# Minibinder design against an ImmA/IrrE family metallo-endopeptidase

The target is an ImmA/IrrE family metallo-endopeptidase from Lacticaseibacillus, or possibly one domain of it.

Target sequence: MIDPKDDVPRTAQEWAFFMKFRYGTADPWKLVEILDIDLMWSNALGKDKLGRTGFLPDDKPFIILSSAIRDSPLRTRVLAHELGHAVMQNGVAAYYRTADHGYSKSEQQAESFCLTLLTELYNEETGHLPETIGDLQTMYGI

Starting minibinder: DEIIKVLRILRALILQSKDPEEGVKEAKEILLEFLTEKQIKNYKSYIKKLEKYAASGGGKDIKDEDFFQ

The two are predicted to dock like this:
């Protein structure tokens, strides 16, 4: 029996592929349910903030999405980005909050996770991989 | 209970904020969005506890019991 701890993904791309292979889908709406991540909607996140990830004391992640994007194609893109924070960064995110530049690294990782996951979701939904970033822009509003 | 879950999330938001006053402001706005006018009356003491936490500069560890009385 292989210890799952020894097989933990190391990169954002590896984490995104791990989601699909482990749980059978790249759809972040399904993954949030599978992973039992609490999801709520709010208009109080501020004008420029479309999503937020945090962690309960038992390290259980939660995601808040802006109600402004509830009916926008951006909703799936923003959720995929926040899911990246939720699965990759609970301990690292806490550490980097004490360092001013830590947000830049965690956002880069969440963006990489998001793009990789949405590429797989595009394939899942259309039957072929995107040829350009423009295909993802059209489908998910990137 | 959905309200208890929301309150736990809001507590986590406050404790993880760099600025306790901003964290409490954000959490309070979310709570008021979630609650109806009737429910706001039932959670007045919780809102006051948030305001006291912000006024203290977040100096003490806050437990779930401190929020749910």
């Amino acid at each position: 029996m292989i210890d799952p701890k020894d097989d933990v993904p190391r990169t954002a791309q590896e984490w995104a592929f791990f989601m699909k292979f482990r749980y059978g889908t790249a759809d972040p709406w399904k993954l949030v349910e599978i992973l039992d991540i609490d999801l709520m909607w709010s208009n109080a996140l501020g004008k420029d903030k479309l999503g937020r990830t945090g962690f309960l004391p038992d390290d259980k992640p939660f995601i808040i999405l802006s109600s402004a994007i509830r009916d926008s194609p951006l909703r799936t893109r923003v959720l995929a980005h926040e899911l990246g924070h939720a699965v990759m960064q609970n301990g690292v995110a806490a550490y980097y909050r004490t360092a001013d530049h830590g947000y830049s690294k965690s956002e880069q990782q969440a963006e990489s996770f998001c793009l990789t996951l949405l590429t797989e979701l595009y394939n899942e939904e259309t039957g072929h991989l995107p040829e350009t970033i423009g295909d993802l822009q059209t489908m998910y509003g990137i | 209970d959905e309200i208890i879950k929301v309150l736990r999330i809001l507590r986590a938001l406050i404790l993880q904020s760099k600025d306790p006053e901003e964290g409490v402001k954000e959490a309070k706005e979310i709570l008021l969005e979630f609650l109806t006018e009737k429910q706001i009356k039932n959670y007045k003491s919780y809102i006051k506890k948030l305001e006291k936490y912000a006024a203290s500069g977040g100096g003490k560890d806050i437990k779930d019991e401190d929020f749910f009385q």

All structures and effects on binding are a computer model's presumably reasonable guesses, not measurements.

## Round 1: p.Leu13His/p.Gln16Arg

With these mutations in its first helix, the binder is predicted to bind worse. Neither it nor the starting design can be placed reliably on the target, so no contact explains the difference. The starting design remains the baseline.

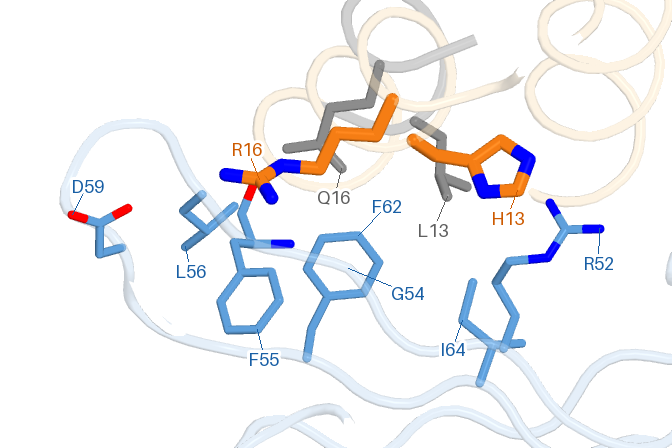
Binder mutations p.Leu13His/p.Gln16Arg with target Arg52, Phe55 and Phe62, showing old side chains in gray, new ones in orange and target residues in blue. The close-ups each come from a single predicted structure, whose polar contacts are dashed; the discussion ignores those that don't recur across predictions.

## Round 2: p.Leu13Tyr/p.Phe68Leu

This pair makes predicted binding far stronger and becomes the baseline. The binder now has a well-defined position. Its Tyr13 rests against target strand residues Arg52, Phe62 and Ile64, and hydrogen bonds to Arg52 through both backbone and side chain. Tyrosine's ring and hydroxyl plausibly suit this partly greasy, partly polar patch. Binder Leu68, in the fourth helix, makes no lasting contact, so Tyr13 is the likelier cause, though it is not tested alone.

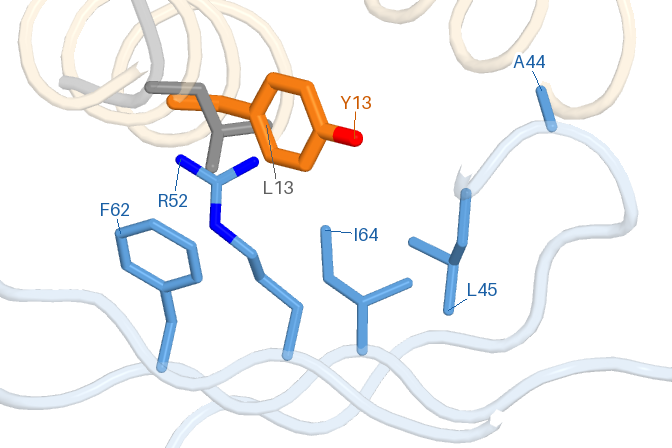
Binder p.Leu13Tyr with target Arg52, Phe62 and Ile64.

## Round 3: p.Arg11His/p.Tyr13Phe

Predicted binding is far weaker after these first-helix mutations, and both are dropped. The binder loses its defined position. Its Arg11 only grazes target Pro57 in the baseline, whereas phenylalanine at 13 lacks the hydroxyl that bonds to target Arg52. That loss may matter, but the two effects cannot be separated.

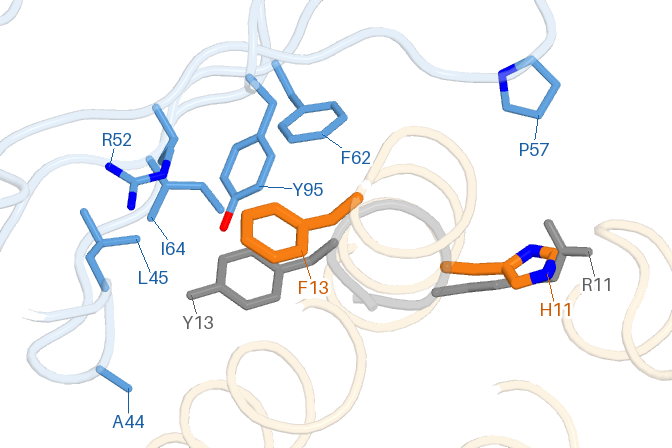
Binder p.Arg11His/p.Tyr13Phe with target Arg52, Pro57 and Phe62.

## Round 4: p.Tyr13Trp/p.Glu33Tyr

This variant is predicted to bind far worse, with no reliable placement, and the baseline stays. Tryptophan may be too bulky for the site of binder Tyr13. In the second helix, binder Glu33 hydrogen bonds to target Ser42 and the backbone of Asn43, an arrangement tyrosine is unlikely to reproduce. Either mutation could be responsible.

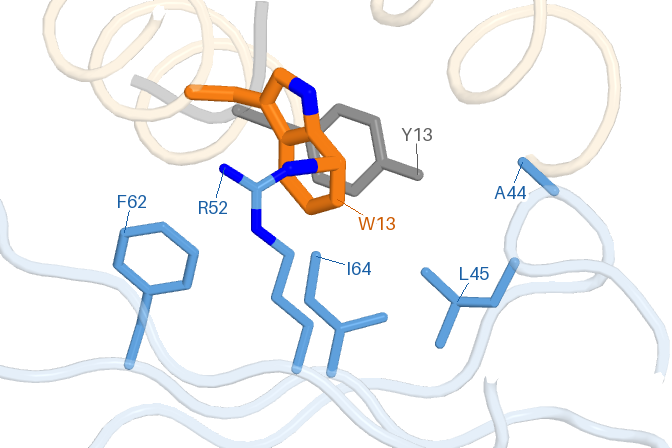
Binder p.Tyr13Trp with target Arg52, Phe62 and Ile64.

## Round 5: p.Val6Phe/p.Tyr13Glu/p.Glu26Tyr

Together these give far weaker predicted binding and are discarded. The model can no longer settle on a binding mode. Binder Val6 lies against target Met40, where phenylalanine may crowd the contact. Glutamate at 13 could in principle pair with target Arg52, but offers no ring to Phe62 and Ile64. Binder Glu26, in the second helix, only skims the target's Ala44–Gly46 loop and Arg52 in the baseline.

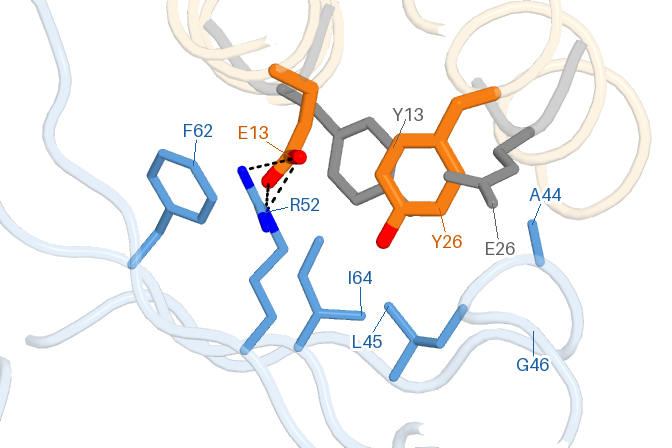
Binder p.Tyr13Glu/p.Glu26Tyr with target Ala44, Leu45, Arg52 and Phe62.

## Round 6: p.Pro20Phe/p.Glu29Ala

The binder is predicted to bind better with these second-helix mutations, and both enter the baseline. Position 20 has no consistent target contact before or after, and position 29 just brushes target Ala44 either way. The contacts do not explain the gain, though alanine generally favors a helix.

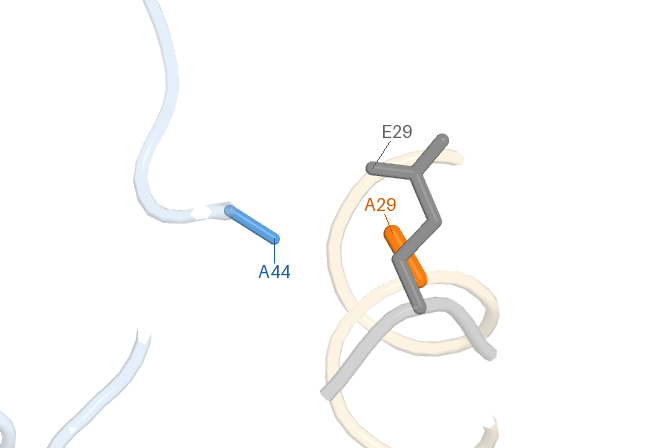
Binder p.Glu29Ala with target Ala44.

## Round 7: p.Lys5Arg/p.Val6Ile/p.Ile9Phe

These three first-helix mutations leave predicted binding far weaker, so none is kept. The binder's placement becomes uncertain. In the baseline, its Lys5 forms a salt bridge with target Asp38, Val6 meets Met40, and Ile9 sits against Asp38, Met40 and Phe62. Each replacement preserves charge or hydrophobicity but adds bulk, which suggests that this face has little spare room.

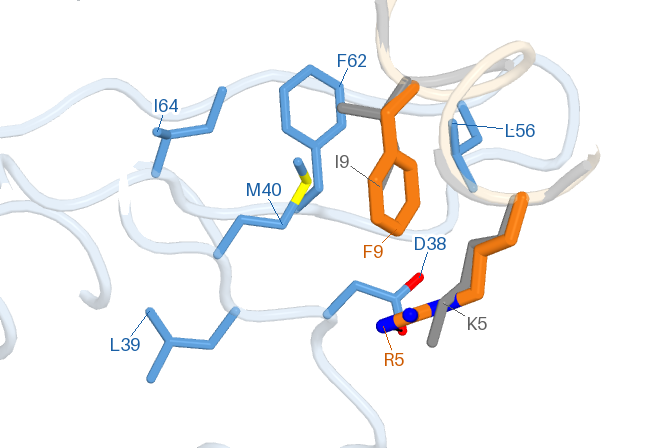
Binder p.Lys5Arg/p.Ile9Phe with target Asp38, Met40 and Phe62.

## Round 8: p.Ile9Trp/p.Ala29Asp/p.Ile30Val

This combination is predicted to bind far worse and is set aside. No dependable binding mode remains. Tryptophan at binder position 9 may overfill the space by target Met40 and Phe62. In the second helix, Asp29 puts back a negative charge near target Ala44, and Val30 shortens the side chain lying against target Ser42. Any of them could contribute.

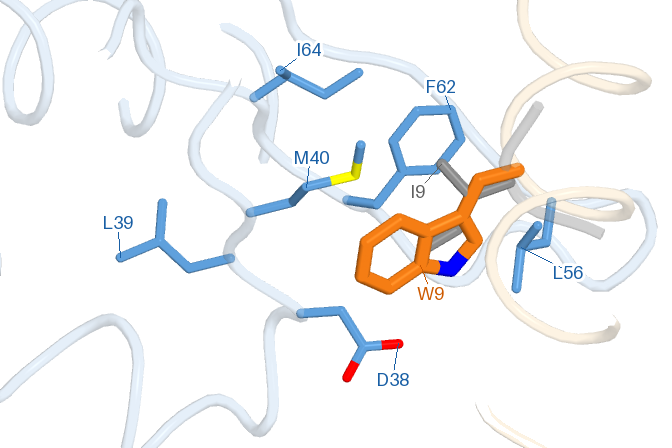
Binder p.Ile9Trp with target Asp38, Met40 and Phe62.

## Round 9: p.Gly58Pro/p.Asp61Glu

Predicted binding is stronger with these binder loop mutations, which are carried forward. Neither position stays in contact with the target, before or after. Proline might stiffen a loop that glycine leaves flexible, but the interface offers no direct explanation.

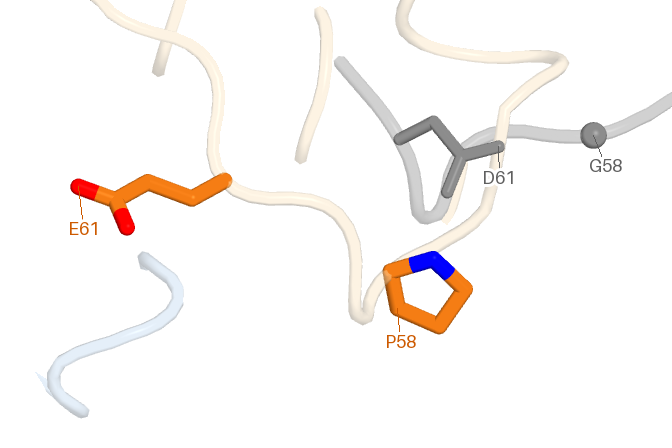
Binder p.Gly58Pro/p.Asp61Glu, with the old binder overlaid on the new pose and no target residue near enough to draw.

## Round 10: p.Tyr13His/p.Glu26Ser

The design carrying this pair is predicted to bind worse, and the baseline is unchanged. By now binder Tyr13 lies against target Leu45, Arg52, Phe62 and Ile64, with only its backbone hydrogen bonding to Arg52. His13 stays against Arg52 and bonds to it through backbone and side chain, but loses the hydrophobic neighbors. Binder Ser26 gains a hydrogen bond to the backbone of target Ala44. The added polar contacts apparently do not make up for the lost packing.

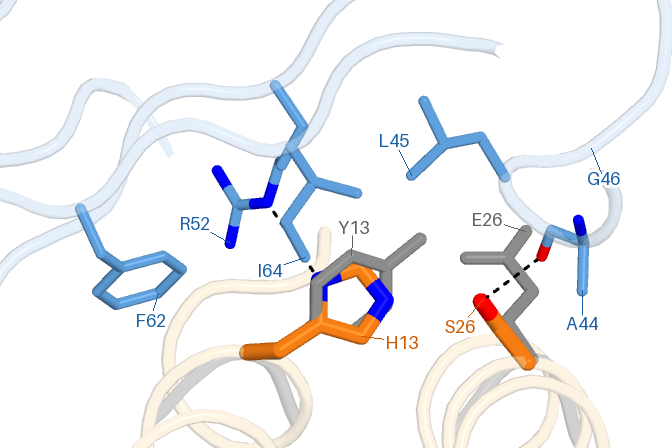
Binder p.Tyr13His/p.Glu26Ser with target Ala44, Leu45, Arg52, Phe62 and Ile64.

## Round 11: p.Tyr13Phe/p.Ile30Tyr/p.Glu33Gln

Far weaker predicted binding follows these mutations, and all are rejected. The binder again lacks a reliable position. Its Tyr30 is much larger than the isoleucine beside target Ser42, and Gln33 removes the charge from the group that bonds to Ser42 and Asn43. Phe13 accompanies a large drop here as in round 3, but with other mutations each time, so the need for the hydroxyl is unproven.

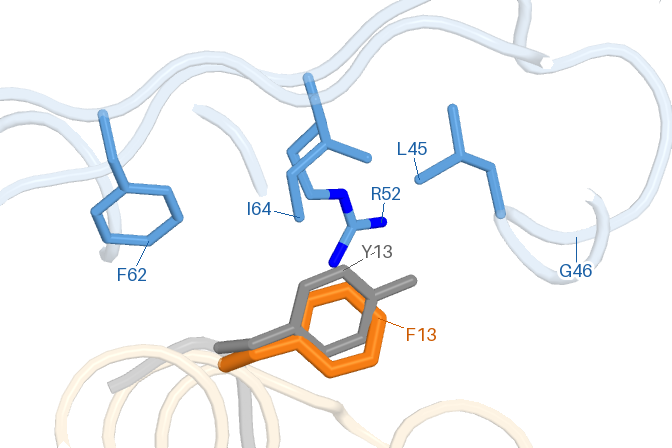
Binder p.Tyr13Phe with target Leu45, Arg52, Phe62 and Ile64.

## Round 12: p.Asp1Asn/p.Gln39Lys/p.Tyr43Pro

With these three mutations the binder is predicted to bind better, and it becomes the baseline. They lie at its N terminus, in a loop and in the third helix, all without persistent target contact. The interface does not account for the gain; a more positive charge or a change in the binder's own fold might.

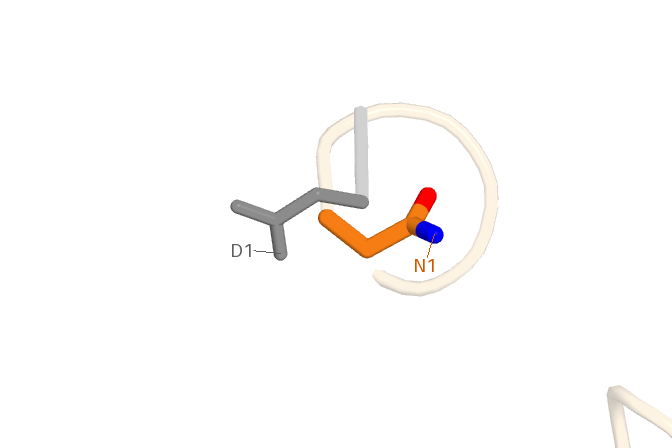
Binder p.Asp1Asn, with no target residue near enough to draw.

## Round 13: p.Leu10Asn/p.Ala29Phe

Predicted binding is weaker for this pair, which is not kept. Binder Asn10, in the first helix, gives up leucine's light contact with target Ile64, while Phe29 only grazes Ala44, as alanine does. Binder Glu26 gains a hydrogen bond to the backbone of target Gly46 but no longer rests on Leu45, and binder Ile30 leaves Ala44. The second helix seems to sit less snugly against this loop.

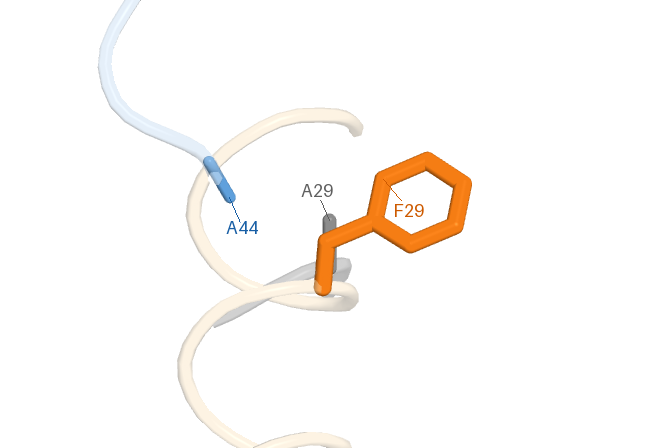
Binder p.Ala29Phe with target Ala44.

## Round 14: p.Ser17Asp/p.Glu26Trp

This variant is predicted to bind far worse, so the baseline stands. Where binder Ser17, in a loop, only brushes target Arg52 and Arg97, aspartate forms a salt bridge with Arg52. Binder Trp26 extends glutamate's Leu45 contact to Gly46, and Gln16 comes to lie against target Gly54. However, binder Tyr13 loses its Leu45 contact and its backbone hydrogen bond to Arg52. The new contacts may come at the cost of Tyr13's fit.

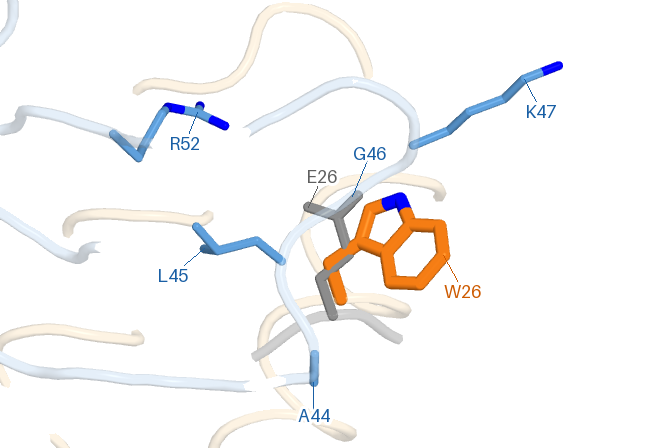
Binder p.Glu26Trp with target Leu45, Gly46 and Arg52.

## Round 15: p.Arg8Glu/p.Ser17Lys

These mutations make predicted binding far weaker and are dropped. Binder position 8, in the first helix, only skims target Leu56 with either charge. Lys17 brings a positive charge near target Arg52, and the backbone hydrogen bond from binder Tyr13 to that arginine disappears. Since the bond is also lost in the Asp17 variant, a longer side chain at 17 may explain more than repulsion does.

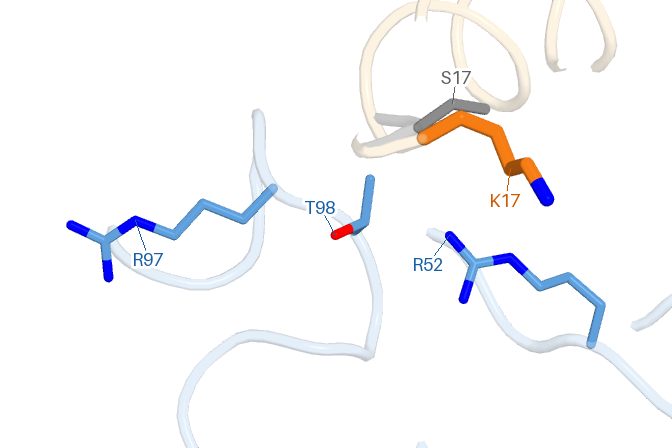
Binder p.Ser17Lys with target Arg52, Arg97 and Thr98.

## Round 16: p.Arg8His/p.Lys38Gln

Predicted binding is about the same with this pair, and the baseline is retained. Binder His8 grazes target Leu56 as arginine does, and position 38, in the second helix, has no regular target contact. Binder Glu26 loses its contact with target Leu45 at no evident cost.

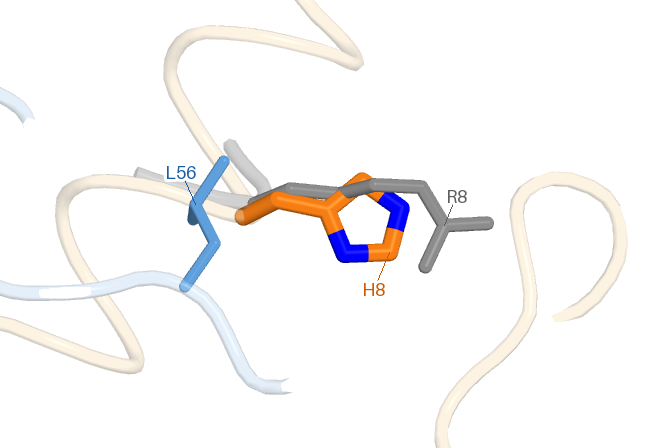
Binder p.Arg8His with target Leu56.

## Final design

The best design is the round 12 baseline, which combines the mutations of rounds 2, 6, 9 and 12. It is predicted to bind far better than the start, with a confidently modelled interface.

Final sequence: NEIIKVLRILRAYILQSKDFEEGVKEAKAILLEFLTEKKIKNPKSYIKKLEKYAASGPGKEIKDEDFLQ

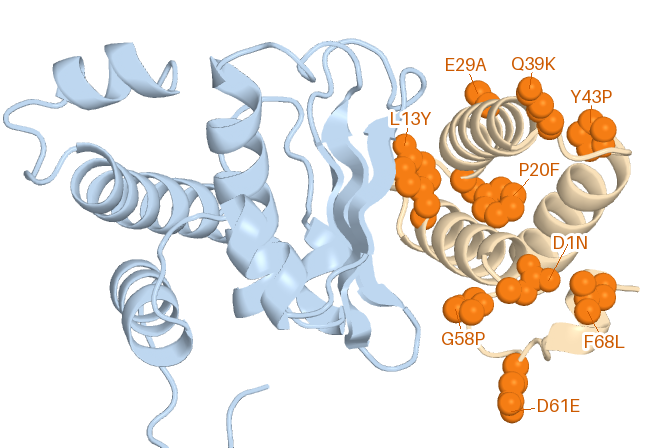
The final complex, with the target in pale blue, the binder in pale orange and side chains that differ from the start as orange spheres.

## What the target wants from a binder

The predictions favor two helices laid against the target's strands and neighboring loops. In the first, binder position 13 appears central. Tyrosine is favored there, lying against target Leu45, Arg52 and Ile64 with its backbone hydrogen bonded to Arg52. Variants with histidine, phenylalanine, tryptophan or glutamate all fare worse, though each carries other mutations.

The same helix supplies a positive Lys5 for target Asp38 and modestly sized hydrophobic residues, Val6, Ile9 and Ala12, for target Met40 and Phe62. Its polar Gln16 hydrogen bonds to the backbone of target Phe55 and, through its own backbone, to Arg97.

In the second helix, the predictions favor an aliphatic Ile30 against target Ser42 and Ala44, and Glu33 as a hydrogen bond acceptor for Ser42 and the Asn43 backbone. Binder Glu26 rests on target Leu45, though that contact seems dispensable.

The predictions argue against extra bulk at binder positions 6, 9 and 30, against replacing the small Ser17 with a charged residue, and against new contacts that unseat Tyr13. Positions away from the interface are also worth varying, since the later predicted gains come from residues with little or no target contact.